# Designing a minibinder for a Rhodococcus equi virulence-associated protein

An arginine on a helix marks this site on the Rhodococcus equi virulence-associated protein, with tyrosines to one side and glycine-rich strands nearby. The binder has 88 residues. All structures and binding effects below are a prediction model's estimates, not measurements.

Target sequence: MVTTMTKCSNLRQQIMDDVQRRYGEYLDKDKVSCITSKIAAAENKYPAKTTLASAIFYIKVDTQITSEGGKHFSGNAGGLSSPGGGVLFGDLYTDDLDDLYTNTVSFQITMTPVFCSVLFFDSASNLLGHFEGGGVSTVSGVAGGTGSWS

Starting binder: SKKEAIEEKIKEFEDAIEEVKKEEPKNEINEIFLRQTLERKEEFLSELKKYLDGKIKSVKLKYPKDGFLFSLTEQKDGSFKISVEKLN

This is the structural model for those sequences.
Amino acid sequence: MVTTMTKCSNLRQQIMDDVQRRYGEYLDKDKVSCITSKIAAAENKYPAKTTLASAIFYIKVDTQITSEGGKHFSGNAGGLSSPGGGVLFGDLYTDDLDDLYTNTVSFQITMTPVFCSVLFFDSASNLLGHFEGGGVSTVSGVAGGTGSWS
Amino acid sequence: SKKEAIEEKIKEFEDAIEEVKKEEPKNEINEIFLRQTLERKEEFLSELKKYLDGKIKSVKLKYPKDGFLFSLTEQKDGSFKISVEKLN
Repeated sequence: MVTTMTKCSNLRQQIMDDVQRRYGEYLDKDKVSCITSKIAAAENKYPAKTTLASAIFYIKVDTQITSEGGKHFSGNAGGLSSPGGGVLFGDLYTDDLDDLYTNTVSFQITMTPVFCSVLFFDSASNLLGHFEGGGVSTVSGVAGGTGSWS
Repeated sequence: SKKEAIEEKIKEFEDAIEEVKKEEPKNEINEIFLRQTLERKEEFLSELKKYLDGKIKSVKLKYPKDGFLFSLTEQKDGSFKISVEKLN
């Protein structure tokens, strides 16, 4: 039975719709479906924050898992966004933290003044995890690029 | 001056475009995004050059796949603000 979607569920649907809209004509349909299914089914979470700085075409992103011993992701993105910066707090979702830390090579970030999502991909474009967060930001836009955990 | 400020922004965008062209994609998703980004940067740069030449009086660009409208507006102090608005 379809029920009233929660706030997290609405944000996930928006992220899933972007993946379908952006990649649906270019990637294998099974790959796109796998990515969106992983977003929809995500349950294992770690507290995290994302810090970002935008110079319009270049965006620097840091996502920190804030629990004890957590690593941080550092990446650079190309895209088109308003200039500024932000700090967003939320959760990083992944079923395999070691795989995420070892194998992330690329990311996509979606930003609004109150919401941020970051998708993390391996070299075969499999989704390894994603961040969902809210906070204060002056940046709106979508960007994607490369980076790694350390 | 106004002209110098715009020329500085054009240089920044040209440099950013060259940096994007140098990147080697790490996977297929990254490649698709980089290609889309380069197209958007080239379009924005082209509009900014028309603005500098006086051919247009403002820059407004729609990016439906991103769901955003991009604009450049002149501020009271002669500086420029680039803004991004969510499309409906």

Initially, the binder's second helix lies against target Arg22, Tyr23, Tyr26 and Leu27, while its strands cover target Leu80 to Ser82 and Ser140 to Val142. Each round edits the best design so far.

## Round 1: p.Ile82Leu and p.Val84Phe

What do these edits to the third strand achieve? Predicted affinity is essentially unchanged. Leu82 settles against target Ile56, and Phe84 extends valine's contacts to target Leu80 and Gly141. The extra packing brings no evident benefit, and neither edit is kept.

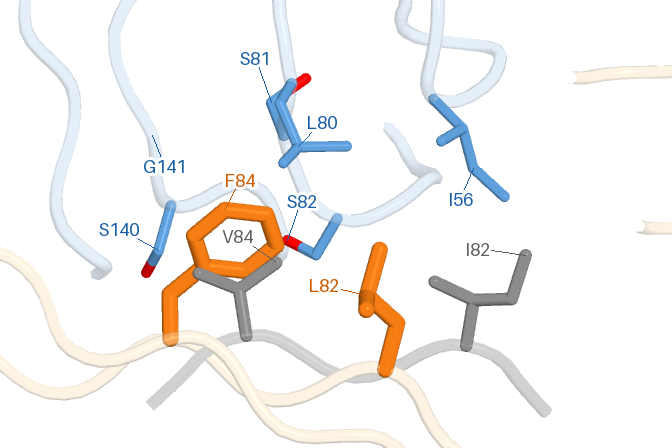
Edits p.Val84Phe and p.Ile82Leu near target Ile56, Leu80 and Ser140, with old side chains gray, new ones orange and target residues blue. In every panel, a dashed line is a polar contact in that particular model; the text counts only contacts that most of the models share.

## Round 2: p.Asp66Met and p.Phe68Ser

What happens when a loop loses an acid and the second strand a ring? The variant ties in silico and is set aside. Met66 lies against target Arg22 in place of a salt bridge, while Ser68 gives up the ring's packing on target Ser140 to Val142. Neither original side chain appears indispensable here.

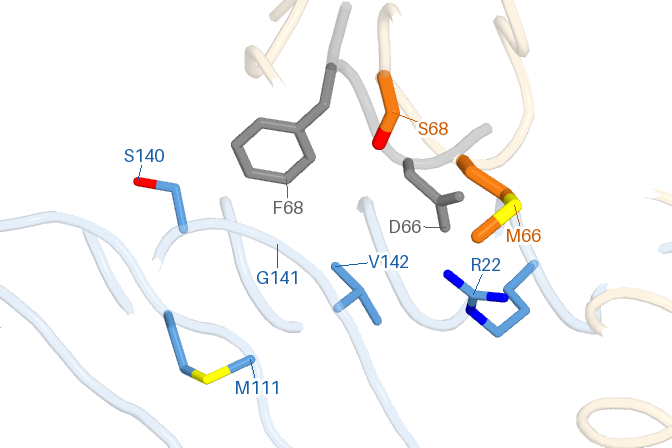
Edits p.Asp66Met and p.Phe68Ser near target Arg22 and Ser140 to Val142.

## Round 3: p.Arg35Asn and p.Tyr63Leu

How do smaller residues fare in the second helix and first strand? They score about the same and are not retained. Arg35 only grazes target Tyr26, so Asn35 has little to lose. Leu63 largely withdraws from target Leu80, suggesting that tyrosine's packing there is dispensable.

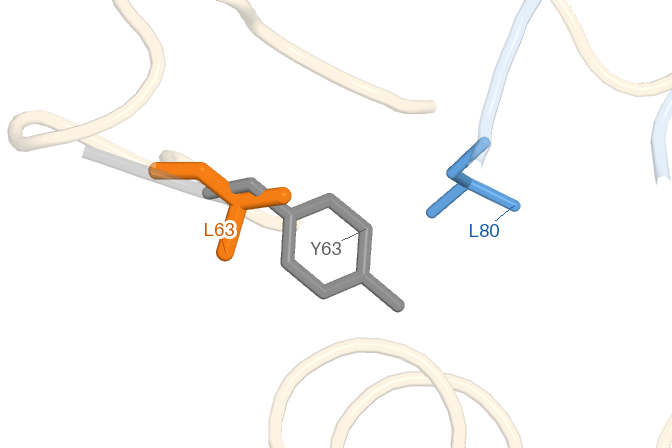
Edit p.Tyr63Leu beside target Leu80.

## Round 4: p.Gln36Leu and p.Asp66Val

What follows when two polar residues turn hydrophobic? The pair is predicted to weaken binding and is dropped. The binder docks differently, with neither new residue in steady contact. Short, branched Val66 may be unable to replace the salt bridge to target Arg22 as flexible methionine could, though the changed pose obscures the cause.

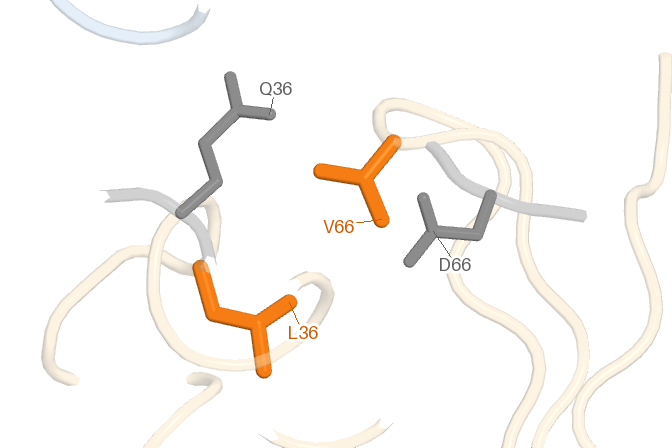
Edits p.Asp66Val and p.Gln36Leu, with the old binder laid onto the new pose and no target residue close enough to draw.

## Round 5: p.Phe33Asp and p.Thr37Glu

What do two acids do in the second helix? Predicted affinity increases, and both are carried forward. Phe33 packs across target Arg22, Gln108 and Val142 to Gly144, whereas Asp33 forms a salt bridge with target Arg22 and a hydrogen bond with target Tyr23. Position 37 shifts from target Gly79 to Gly78. A carboxylate plausibly suits the arginine and tyrosine hydroxyl, but the edits share the credit.

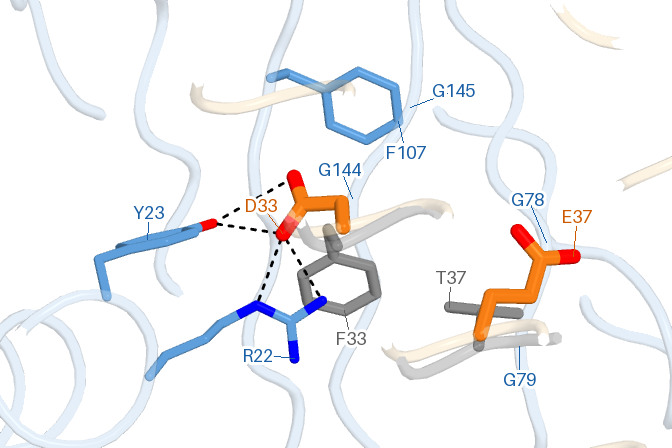
Edits p.Phe33Asp and p.Thr37Glu near target Arg22, Tyr23, Gly78 and Gly79.

## Round 6: p.Gln36Met and p.Glu37Thr

How does the helix respond to methionine and a restored threonine? The computed result is level, so neither stays. Met36 trades glutamine's hydrogen bonds with target Arg22 for packing on that residue and target Tyr26. Thr37 hydrogen-bonds to the backbone of target Gly78. Gains and losses may cancel.

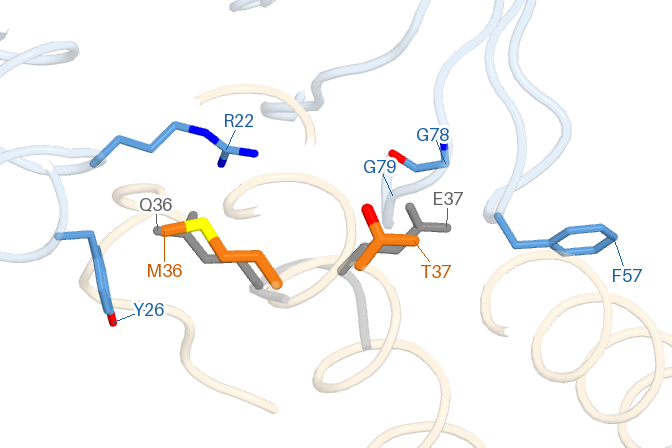
Edits p.Gln36Met and p.Glu37Thr near target Arg22, Tyr26 and Gly78.

## Round 7: p.Asn27Ala and p.Ile29Glu

What comes of editing the start of the second helix and the preceding loop? The variant underperforms severely in silico and is discarded. The model cannot place it reliably. Alanine cannot make Asn27's hydrogen bonds to target Ser106 and the Asp122 backbone, and glutamate puts charge where Ile29 nestles among target Tyr23, Leu27 and Phe121. Either loss could be responsible.

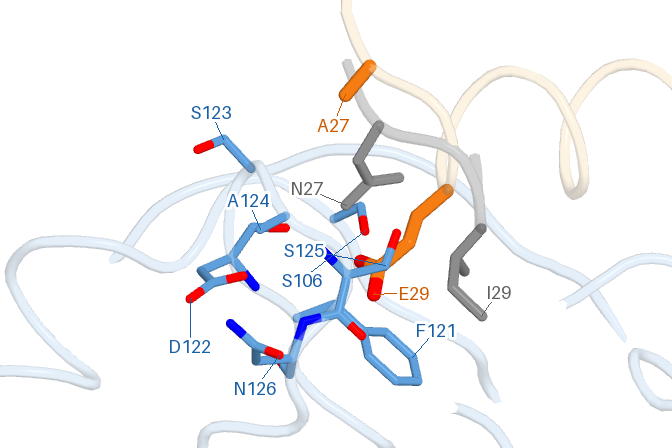
Edits p.Ile29Glu and p.Asn27Ala, laid onto the earlier pose, near target Ser106, Phe121, Asp122 and Ser125.

## Round 8: p.Ala16Gly and p.Phe44Leu

What does trimming a residue in each helix do? Predicted affinity holds steady, and the edits are left behind. Gly16 loses alanine's contact with target Phe57, and Leu44 scarcely reaches target Leu80, which the ring rests on. Both contacts seem peripheral.

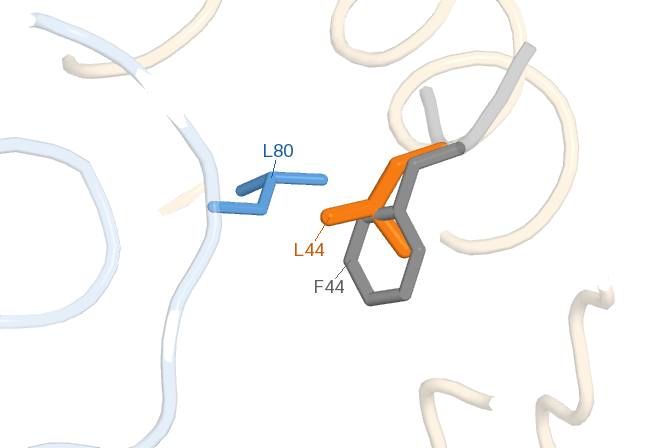
Edit p.Phe44Leu beside target Leu80.

## Round 9: p.Glu37Thr and p.Val84Ile

How does threonine fare alongside a larger third-strand residue? This combination is inferior by the score and is not adopted. Thr37 still meets target Gly78, while Ile84 gains target Leu80 but leaves target Ser140. Round 6 tolerates threonine, which casts suspicion on isoleucine. Since Phe84 is also tolerated, shape is a likelier problem than size.

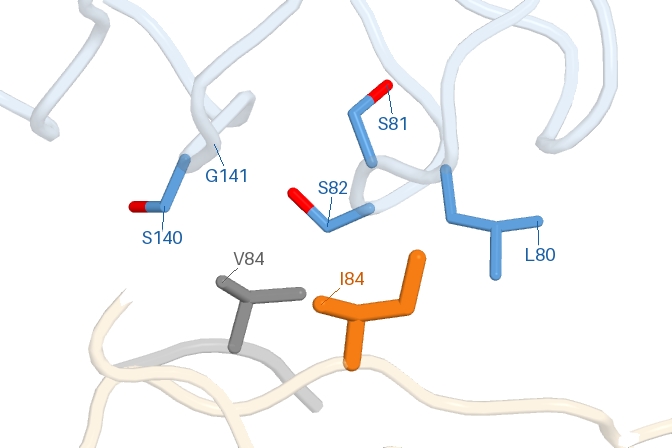
Edit p.Val84Ile near target Leu80, Ser81, Ser82 and Ser140.

## Round 10: p.Asp33Phe and p.Glu37Ser

What if both helix acids are removed? Predicted binding is comparable, and the acids stay. Phe33 exchanges the polar bonds to target Arg22 and Tyr23 for its earlier broad packing, while Ser37 merely brushes target Gly79. The contacts do not explain this tie, which cautions against crediting round 5 to Asp33 alone.

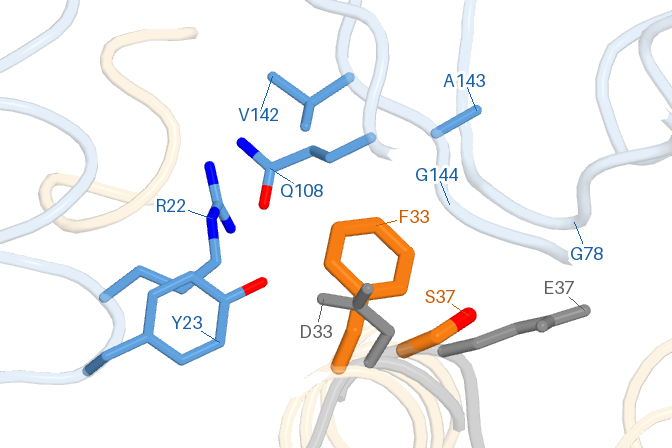
Edits p.Asp33Phe and p.Glu37Ser near target Arg22, Tyr23, Gly78 and Gly144.

## Round 11: p.Gln36Leu and p.Glu74Asp

How does leucine fare with a shorter acid in the second strand? The pair outperforms in silico and joins the best design so far. Leu36 packs against target Arg22 without glutamine's hydrogen bonds, while position 74 has no lasting target contact before or after. Binder Arg35 now leans on target Tyr26, and binder Arg40 no longer crowds the like charge of target Arg22. These shifts may help. Leucine's different showing in round 4 could reflect Val66 or the different background.

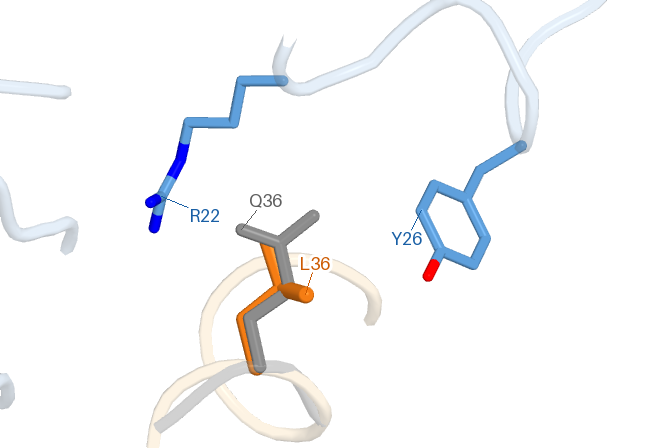
Edit p.Gln36Leu beside target Arg22 and Tyr26.

## Round 12: p.Ile32Val and p.Asp66Asn

What do two conservative edits, in helix and loop, produce? Predicted affinity decreases, so both are abandoned. Val32 still meets target Tyr23, Tyr26 and Leu27, though with less bulk. Neutral Asn66 loses the salt bridge to target Arg22 and, unlike methionine, does not pack there instead. Either change could account for the decline.

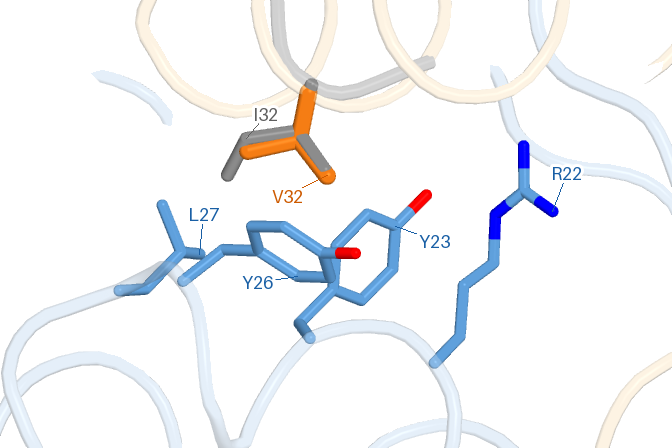
Edit p.Ile32Val among target Arg22, Tyr23, Tyr26 and Leu27.

## Round 13: p.Glu12Gln and p.Phe44His

What results from an amide in the first helix and histidine in the second? The variant is inferior by the score and goes no further. Gln12 reaches target Phe57 and His44 reaches target Leu80, where neither predecessor makes steady contact in the best design so far. These added contacts leave the decline unexplained.

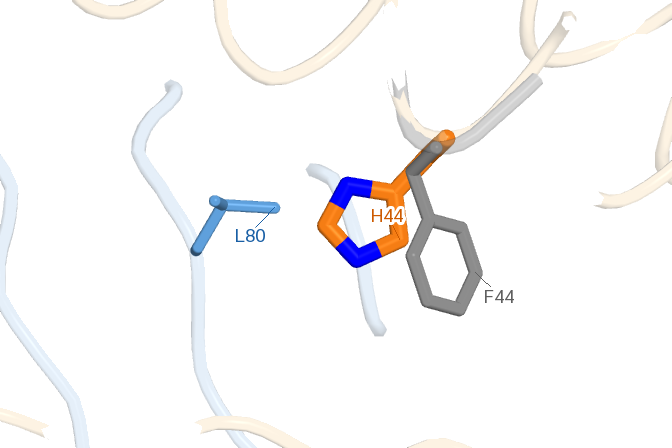
Edit p.Phe44His beside target Leu80.

## Round 14: p.Glu37Tyr and p.Phe68Asn

What happens when the helix gains a ring and the second strand loses one? The exchange is predicted to weaken binding and is not kept. Tyr37 covers target Gly78 and Gly79 and hydrogen-bonds to the backbone of target Phe57, a bond that binder Lys41 loses. Asn68 largely gives up packing on target Thr110, Gly141 and Val142. Because Ser68 is tolerated earlier, the missing ring may not be the whole explanation.

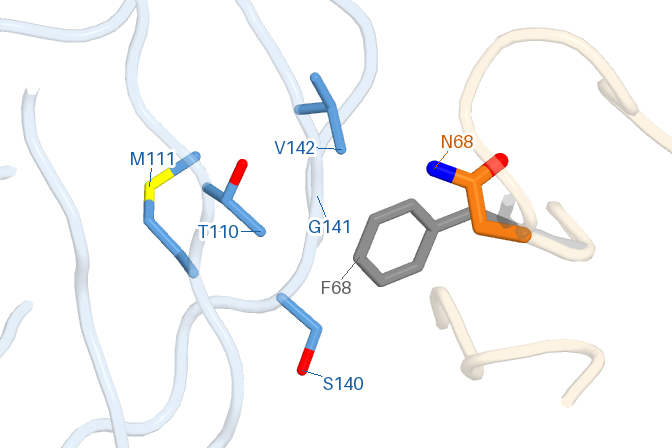
Edit p.Phe68Asn near target Thr110, Gly141 and Val142.

## Round 15: p.Asp66Glu and p.Phe70Tyr

What do a longer loop acid and a second-strand hydroxyl contribute? The prediction hardly moves, and neither is adopted. Glu66 preserves the salt bridge with target Arg22. Tyr70 keeps the packing on target Leu80 and adds a hydrogen bond to its backbone, perhaps only replacing one with water.

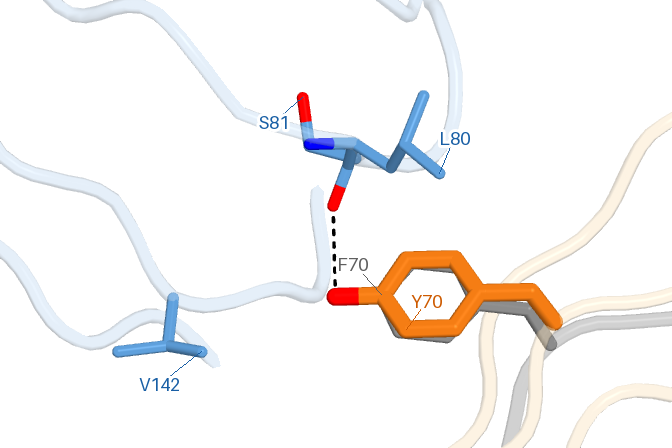
Edit p.Phe70Tyr near target Leu80, Ser81 and Val142.

## Round 16: p.Ile32Thr and p.Leu36Thr

How do threonines one helical turn apart fare? Predicted affinity decreases sharply, and both are rejected. No dependable pose emerges. Ile32 normally rests among target Tyr23, Tyr26 and Leu27, with Leu36 against target Arg22. Small polar threonines probably cover this patch poorly and may also destabilize the helix.

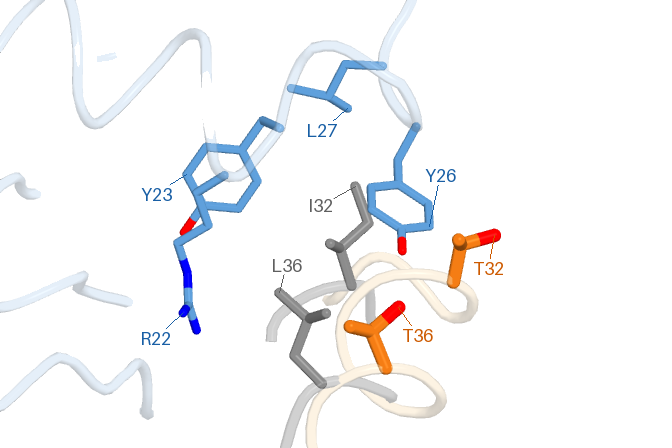
Edits p.Ile32Thr and p.Leu36Thr, laid onto the earlier pose, near target Arg22, Tyr23, Tyr26 and Leu27.

## Round 17: p.Phe70Val and p.Lys86Arg

What comes of these edits to the second and third strands? The variant is superior by the score and becomes the best design so far. Val70 keeps contact with target Leu80 and adds target Phe57. Arg86 retains lysine's salt bridge with target Asp18, and its proximity to positive target Arg21, while adding packing on target Thr112. A snugger fit at either position could explain the gain.

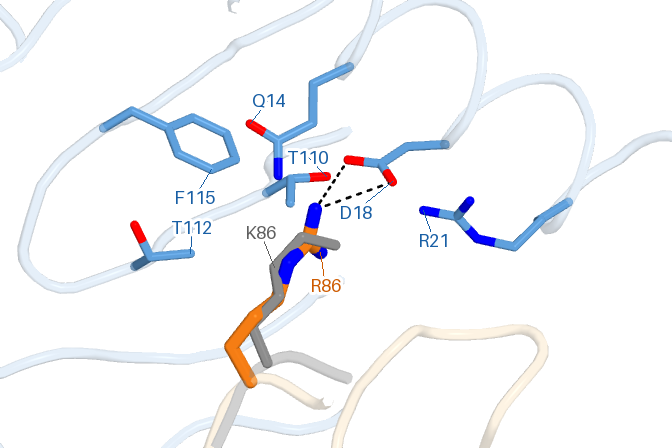
Edit p.Lys86Arg near target Asp18, Arg21 and Thr112.

## Round 18: p.Asp33Phe and p.Val84Ile

How do the helix phenylalanine and strand isoleucine behave together? They underperform in silico and are not retained. Phe33 packs on target Tyr23 and Gln108 but forfeits the salt bridge with target Arg22. Ile84 again leaves target Ser140, this time toward target Ile56 and Pro83. With round 9, this suggests that isoleucine fits poorly, although it is never tested alone.

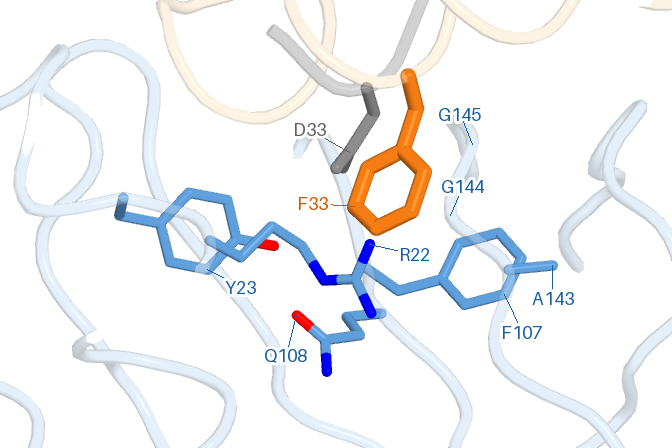
Edit p.Asp33Phe near target Arg22, Tyr23, Gln108 and Gly144.

## What this target wants

The best overall is the round 17 design, carrying p.Phe33Asp, p.Gln36Leu, p.Thr37Glu, p.Phe70Val, p.Glu74Asp and p.Lys86Arg. It is far superior to the start by the score, and its modelled interface is confident.

Final binder: SKKEAIEEKIKEFEDAIEEVKKEEPKNEINEIDLRLELERKEEFLSELKKYLDGKIKSVKLKYPKDGFLVSLTDQKDGSFKISVERLN

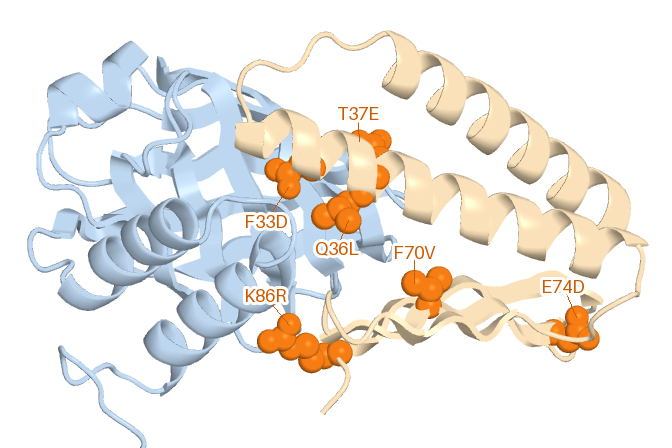
The final complex, with the target pale blue, the binder pale orange and side chains that differ from the start as orange spheres.

The predictions favor hydrophobic binder residues at 29, 32 and 36 against target Arg22, Tyr23, Tyr26 and Leu27, with Asn27 supplying hydrogen bonds alongside. They favor acids at 33 and 66 around target Arg22, although phenylalanine and methionine, respectively, can be tolerated. Glu37 lies by target Gly78, compact Val70 suits target Phe57 and Leu80, and Arg86 pairs with target Asp18.

As every edit comes with a partner, individual preferences remain inferences. The predictions argue most strongly against small or polar replacements of the binder's 27/29 and 32/36 pairs, and more tentatively against valine or asparagine at 66 and isoleucine at 84.